Mutating a nanobody against a DUF732 protein

The target is a DUF732 domain-containing protein from Mycolicibacterium rhodesiae: MVALVAVTAAGTAHADVDPTSYYDDLRSWGDFQVDASNENYFLSLASIVCNMENAGISGSDIGDYIARRESLTNRQGSRIQLSASIYICTQLHPNLLAPGH

The starting nanobody, numbered sequentially along its chain, is: QVQLVESGGGSVQAGGSLRLSCAASGSIDYLGTMGWFRQAPGKEREGVAALNLSDGSTYYANSVKGRFTVSLDNAKNTVYLQMNSLKPEDTALYYCAADFGPAPRPIRESQFLYWGQGTQVTVSA

The predicted pose of the binder on its target:
Amino acid sequence: MVALVAVTAAGTAHADVDPTSYYDDLRSWGDFQVDASNENYFLSLASIVCNMENAGISGSDIGDYIARRESLTNRQGSRIQLSASIYICTQLHPNLLAPGH
Amino acid sequence: QVQLVESGGGSVQAGGSLRLSCAASGSIDYLGTMGWFRQAPGKEREGVAALNLSDGSTYYANSVKGRFTVSLDNAKNTVYLQMNSLKPEDTALYYCAADFGPAPRPIRESQFLYWGQGTQVTVSA
């Protein structure tokens, strides 16, 4: 019941999440072209990463899943997992898992 | 780990109704989507309906719009598929599926991490 939905709305519902470093890190590897036309796509992948982290899934399993889900290379999946974990998930506070949310 | 258990399948005559249930357990607090797929003999598995668990938005395949409704009982961690006005072409093995992300449209099998065992729905003419 933690509203990590907020990660998919990170540019809107959680105004204090700044994805700039995440996008820059993705660009730095040369594996991705991140621009205004696809920023929302990459942010949605970050939300998957953060939700899976909160569910206790290992980083390597998350990366493998992203790669399979999005038909990306394993390197690309790992890159998204790591960049999102460092630059998006660290900005999110665990929501209080309020019973009854 | 997430476990999904479907129930509610069975045989019904055309025009009838069934309600499928999918009970979710395990590490479910951060699931983003739950949905339903079906597979008829000799056909590819196709997306039927999905529910975004964060905002309540829904997706339906065109072949079931107006007849099927997906809903959530959050207290029971259970997603339902109400199937009305059933037709013989709805005969299939129905699977519940779940994922941590939002469901794109149309929903695709590869975008779901967890799957139930399936429940059979048979609609006779």

All structures and effects described here come from computation rather than experiment.

Trial 1. What does L113R, in the binder's CDR3 loop, do?

Prediction: It is expected to reduce affinity. A hydrophobic side chain becomes charged, but neither the starting design nor the mutant is placed reliably on the target, so contacts cannot explain the result. The starting design remains the parent sequence, on which further mutations are made.

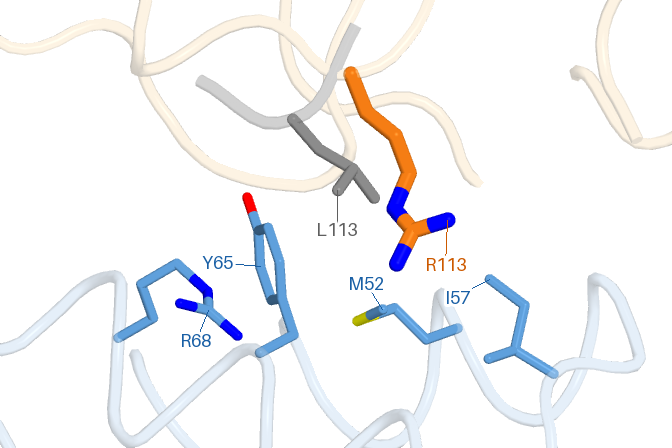
L113R is shown with target M52, I57, Y65 and R68, the old side chain gray, the new one orange and target residues blue. The close-ups each come from a single predicted structure, whose polar contacts are dashed; a bond that most other predictions lack is treated as absent in the text.

Trial 2. How does the binder fare with F100L, also in CDR3?

Prediction: It is less likely to bind, by the model. Leucine is hydrophobic but lacks the aromatic ring, which may matter, although the binding geometry is still uncertain.

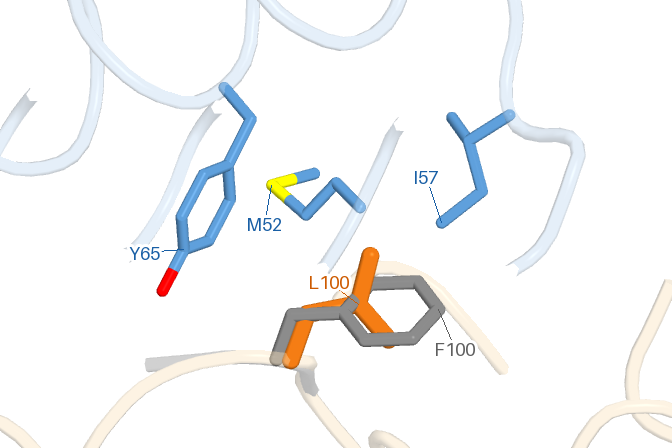
F100L appears with target M52, I57 and Y65, the old binder overlaid on the new pose.

Trial 3. What if CDR3 takes both F100G and F112L?

Prediction: The predicted effect is negative. Two aromatic rings go at once, and with no dependable complex, neither loss can be singled out.

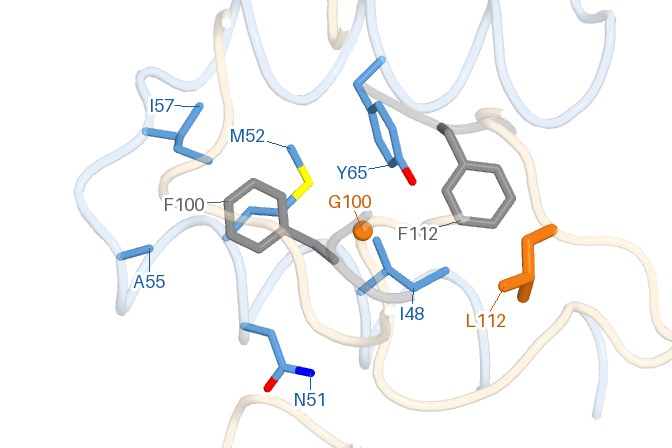
F100G and F112L are drawn with target I48, N51, M52, A55, I57 and Y65.

Trial 4. What comes of F100P in the binder?

Prediction: Lower affinity is expected. Proline removes the ring and restricts the backbone; either could matter, but the model offers no trustworthy contacts.

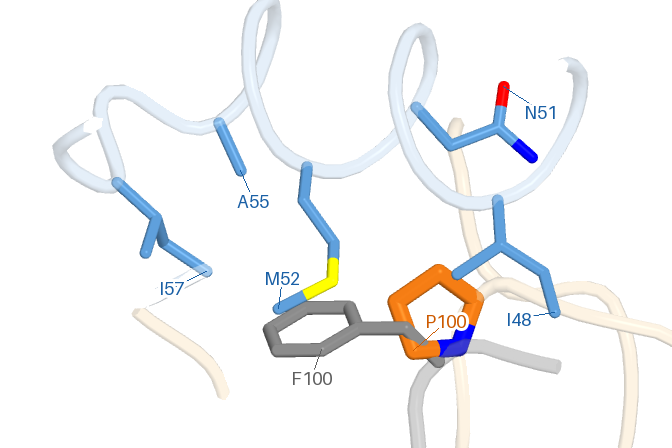
F100P is shown with target I48, N51, M52, A55 and I57.

Trial 5. How does F100L behave alongside P102E in CDR3?

Prediction: By the model, this pair makes binding less likely. The placement is unresolved, and since F100L is unfavorable alone, the added negative charge cannot be judged.

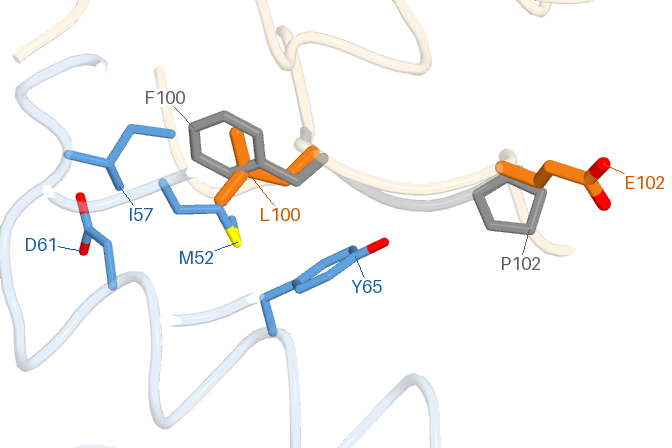
F100L and P102E appear with target M52, I57, D61 and Y65, the old binder overlaid on the new pose.

Trial 6. What is the effect of D99L in CDR3?

Prediction: Predicted affinity is about the same. Trading an acidic side chain for a hydrophobic one still yields no well-defined complex, and the mutation is not kept.

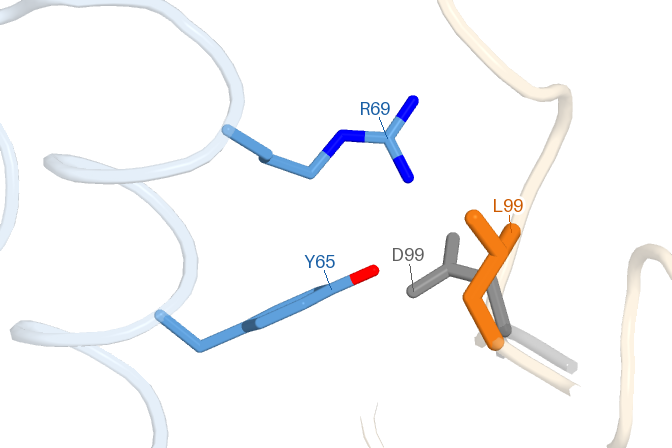
D99L is shown with target Y65 and R69.

Trial 7. And if D99L is combined with Y30V in CDR1?

Prediction: The combination is expected to reduce affinity. Because D99L alone is neutral, losing the large aromatic tyrosine is the likelier cause, though no reliable contacts confirm this.

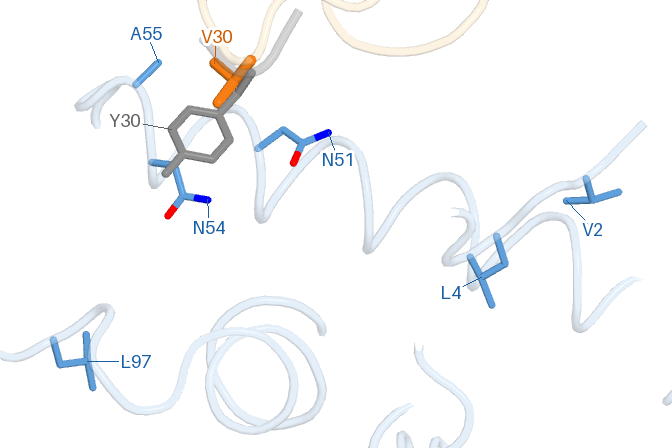
Y30V is drawn with target V2, L4, N51, N54, A55 and L97.

Trial 8. What do G101Q and Q111L do to the binder?

Prediction: Their predicted effect is negative. CDR3 gives up a flexible glycine at one position and a polar amide at another. The pose remains uncertain, as does the cause.

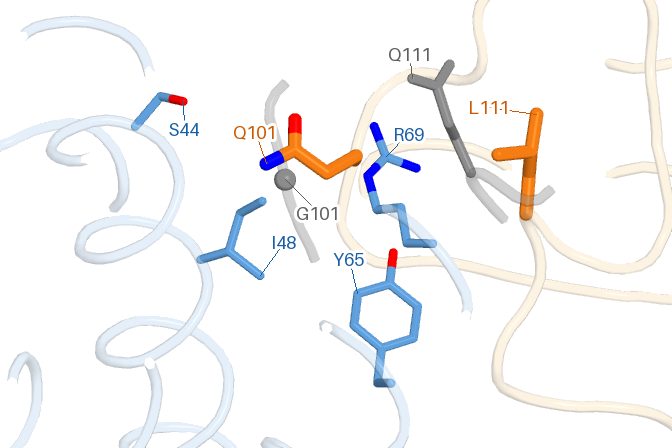
G101Q and Q111L appear with target S44, I48, Y65 and R69.

Trial 9. How about S27L in CDR1 with F100K in CDR3?

Prediction: The model finds this design less likely to bind, and cannot settle its placement. Every replacement of binder F100 so far is nonaromatic and accompanies a decline, hinting that the ring is useful.

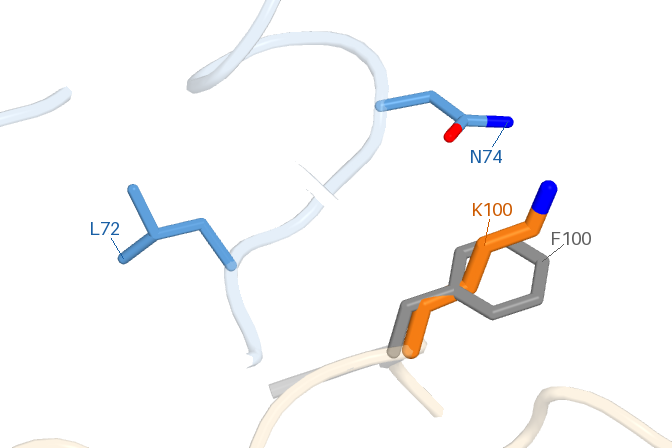
F100K is shown with target L72 and N74, the old binder overlaid on the new pose.

Trial 10. What follows from S27P and Y30R, both in CDR1?

Prediction: Affinity is expected to fall. Binder Y30 is lost again, but proline could also reshape the loop, and there is no credible interface to inspect. The parent sequence is still the starting design.

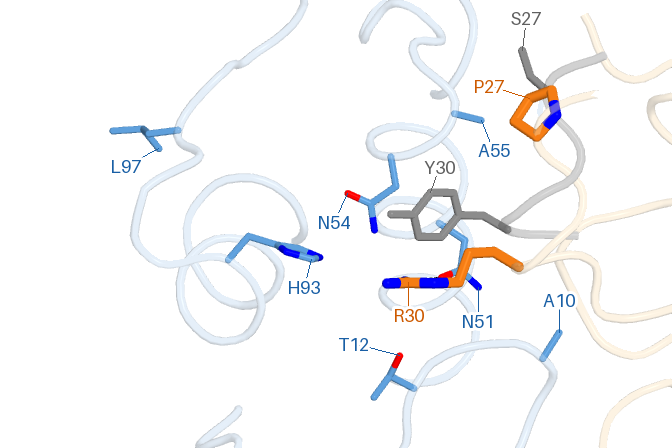
S27P and Y30R are drawn with target residues including N51, N54 and A55.

Trial 11. What does G32Q in CDR1 do?

Prediction: It is expected to enhance affinity greatly. The binder now has a well-defined pose, with Q32 hydrogen bonding to target N51, a helix residue. Glycine has no side chain, whereas glutamine's amide can both donate and accept hydrogen bonds, a good match for asparagine. That bond, or a less flexible loop, may help seat the binder. This design becomes the parent sequence.

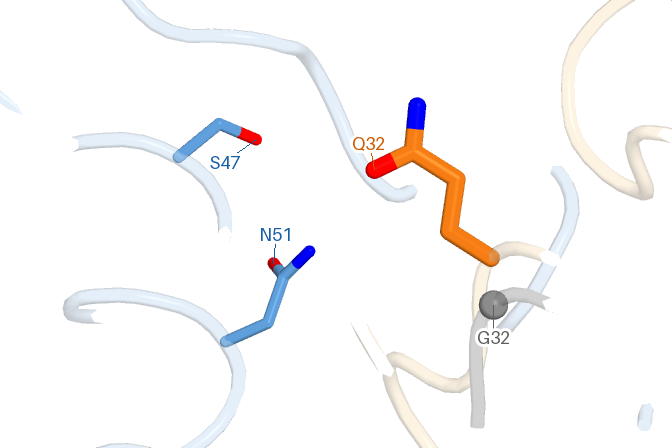
G32Q is shown with target S47 and N51.

Trial 12. How do F100Y and P102W in CDR3 affect this parent sequence?

Prediction: The predicted effect is positive, and both are carried forward. Like F100, binder Y100 lies against target N51, M52, A55 and I57 and makes a backbone hydrogen bond with N51. This largely hydrophobic patch plausibly suits either ring.

Binder P102 rests on target I48 and has a backbone hydrogen bond with R69, whereas W102 only grazes R69. Binder N74 and N77 also lose their contacts with target V2 and M1, respectively. The contacts therefore do not explain the gain.

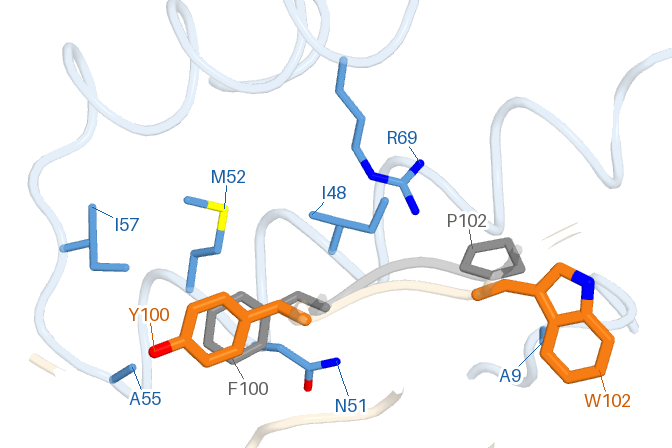
F100Y and P102W appear with target A9, I48, N51, M52, A55, I57 and R69.

Trial 13. What happens with Y30P in CDR1 and Y100Q in CDR3?

Prediction: The design is far less likely to bind, by the model, and is discarded. In the parent sequence, Y30 covers target N51, N54 and A55, while Y100 covers the adjoining hydrophobic patch. The mutant has no reliable pose. Losing both broad rings probably removes important packing, though their shares cannot be separated.

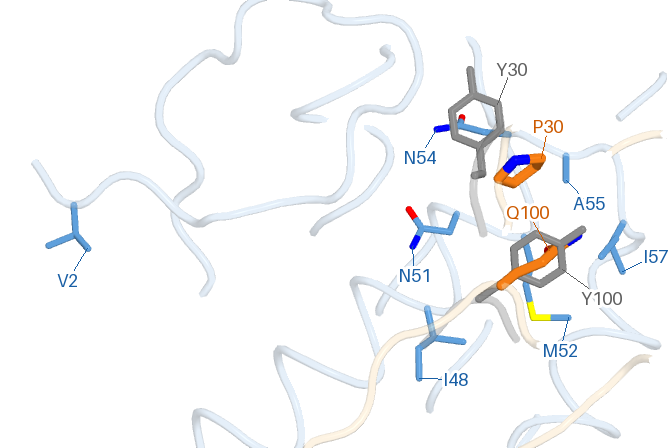
Y30P and Y100Q are drawn with target V2, I48, N51, M52, N54, A55 and I57.

Trial 14. What about I28W in CDR1 with L113Y in CDR3?

Prediction: The pair is expected to enhance affinity, and both enter the parent sequence. Binder L113 contacts target Y65 through packing and a backbone hydrogen bond. Y113 keeps both and also reaches target M52 and I57, so the larger ring appears to bridge Y65 and the hydrophobic patch. Binder I28 only brushes target M1, and W28 has no consistent partner. This points to L113Y, although no variant isolates it.

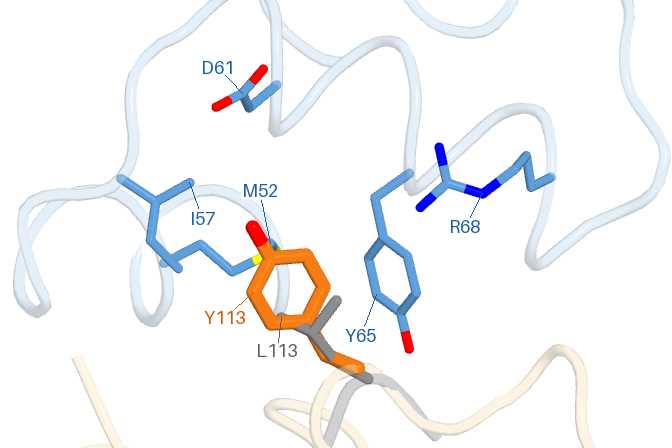
L113Y is shown with target M52, I57, D61, Y65 and R68.

Trial 15. How does the binder respond to G101S and Y113H in CDR3?

Prediction: The predicted effect is strongly negative, so neither is kept. The model can no longer place the binder with confidence. Histidine, smaller and more polar than tyrosine, may cover target M52, I57 and Y65 poorly. Binder G101 has only marginal contact with target I48 and R69, but may permit a loop shape that serine disfavors.

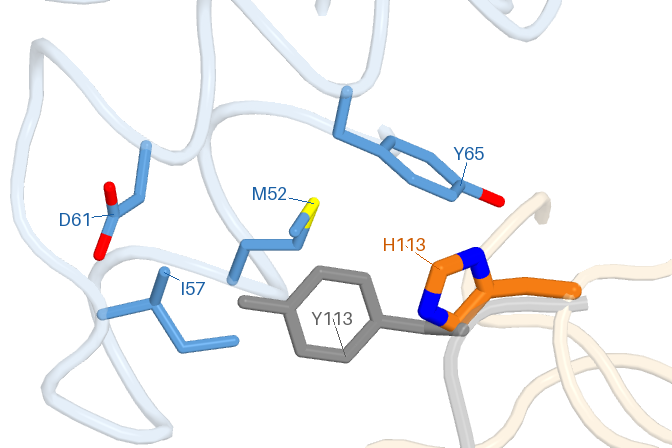
Y113H appears with target M52, I57, D61 and Y65.

Trial 16. What results from D99I and A103N in CDR3?

Prediction: A large drop in affinity is expected, and the parent sequence stands. Binder D99 packs against and hydrogen bonds to target Y65, and forms a salt bridge with R69, which binder A103 merely skims. The mutant's pose is uncertain. Isoleucine's side chain can make neither polar interaction, so D99I is the likelier cause, though it is not tested alone. The neutral D99L result comes from a design with no settled interface to lose.

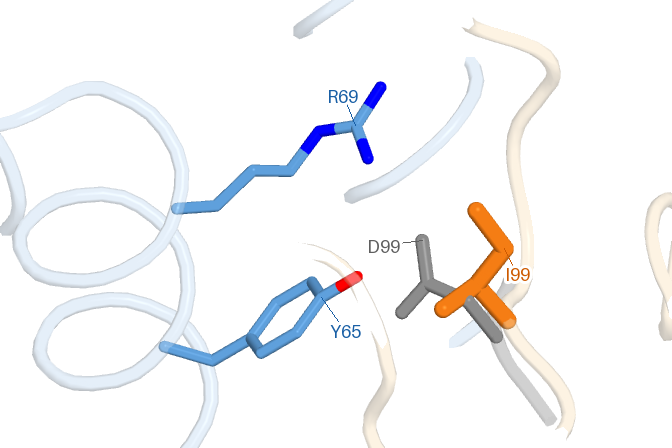
D99I is drawn with target Y65 and R69.

Trial 17. What does the binder reversion Y100F do?

Prediction: Modelled affinity is essentially unchanged, and Y100 stays. Phenylalanine keeps the backbone hydrogen bond with target N51 and the packing against N51, M52, A55 and I57, so the hydroxyl seems dispensable. Elsewhere, binder Y30 and S54 gain contacts with target A9 and T12, respectively, without net benefit. The result suggests that P102W drives the gain in trial 12, although the background now differs.

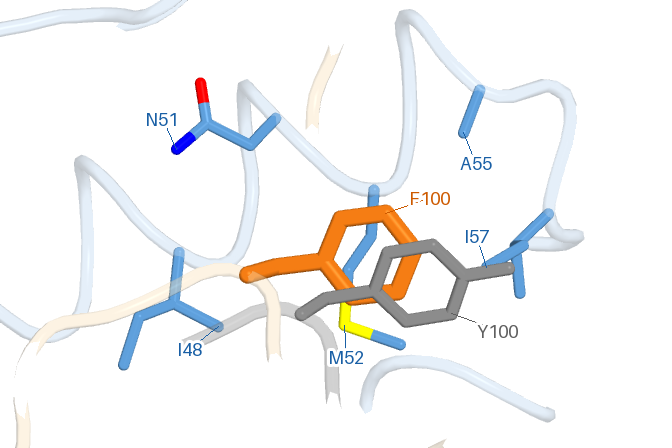
Y100F is shown with target I48, N51, M52, A55 and I57.

Trial 18. What is the effect of S54G in the binder's CDR2?

Prediction: The design is about as likely to bind, by the model, and is not adopted. Binder S54 has no persistent target contact, while G54 forms a backbone hydrogen bond with target T12. Added flexibility may offset the bond, or it may simply contribute little.

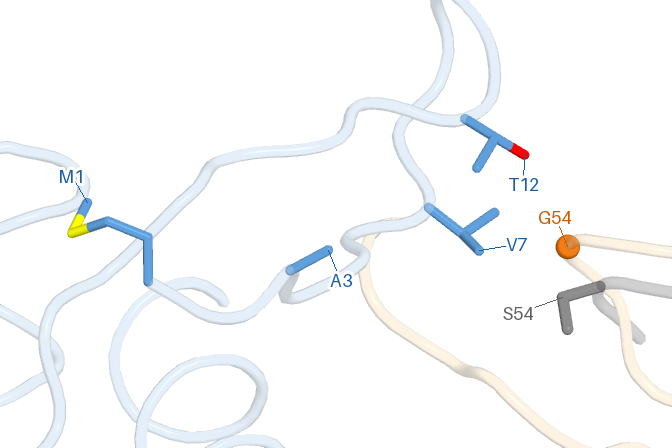
S54G appears with target M1, A3, V7 and T12.

Trial 19. How does Y100F fare together with S110R in CDR3?

Prediction: The predicted effect is neutral, leaving the parent sequence as it is. Binder F100 again preserves the contacts of Y100. Binder S110 lightly touches target Y65, R68 and R69, whereas R110 makes a backbone hydrogen bond with R68 and a hydrogen bond with S71. These bonds may do little more than replace bonds to water.

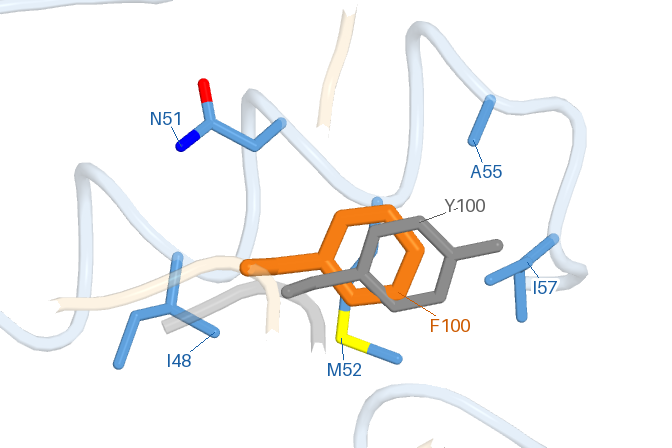
Y100F is drawn with target I48, N51, M52, A55 and I57.

The best design overall comes from trial 14 and carries I28W, G32Q, F100Y, P102W and L113Y. It has a confidently modelled interface and is predicted to be far more likely to bind than the starting nanobody.

Its sequence is: QVQLVESGGGSVQAGGSLRLSCAASGSWDYLQTMGWFRQAPGKEREGVAALNLSDGSTYYANSVKGRFTVSLDNAKNTVYLQMNSLKPEDTALYYCAADYGWAPRPIRESQFYYWGQGTQVTVSA

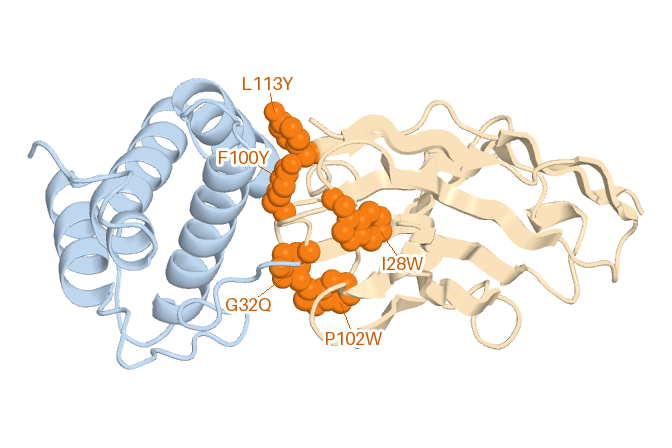
The whole final complex shows the target in pale blue and the binder in pale orange, with side chains that differ from the start as orange spheres.

Against this mostly helical site, the predictions favor aromatic packing supported by specific polar contacts. Binder position 100 suits phenylalanine or tyrosine over target N51, M52, A55 and I57. Position 113 suits tyrosine across target M52, I57 and Y65, and position 30 tyrosine against target N51 and N54. Glutamine at binder position 32 gives the clearest single gain, although its bond to target N51 is not among the final design's main contacts. Aspartate at binder position 99 complements target Y65 and R69, while binder Q111, F112 and Y113 make backbone hydrogen bonds with Y65. Binder W102 also appears favorable, for unclear reasons.

The predictions argue against nonaromatic residues at binder positions 30 and 100, arginine or histidine at 113, and removing the charge at 99 once the interface has formed, though much of this evidence comes from paired mutations. Extra hydrogen bonds from binder positions 54 and 110 bring no predicted advantage.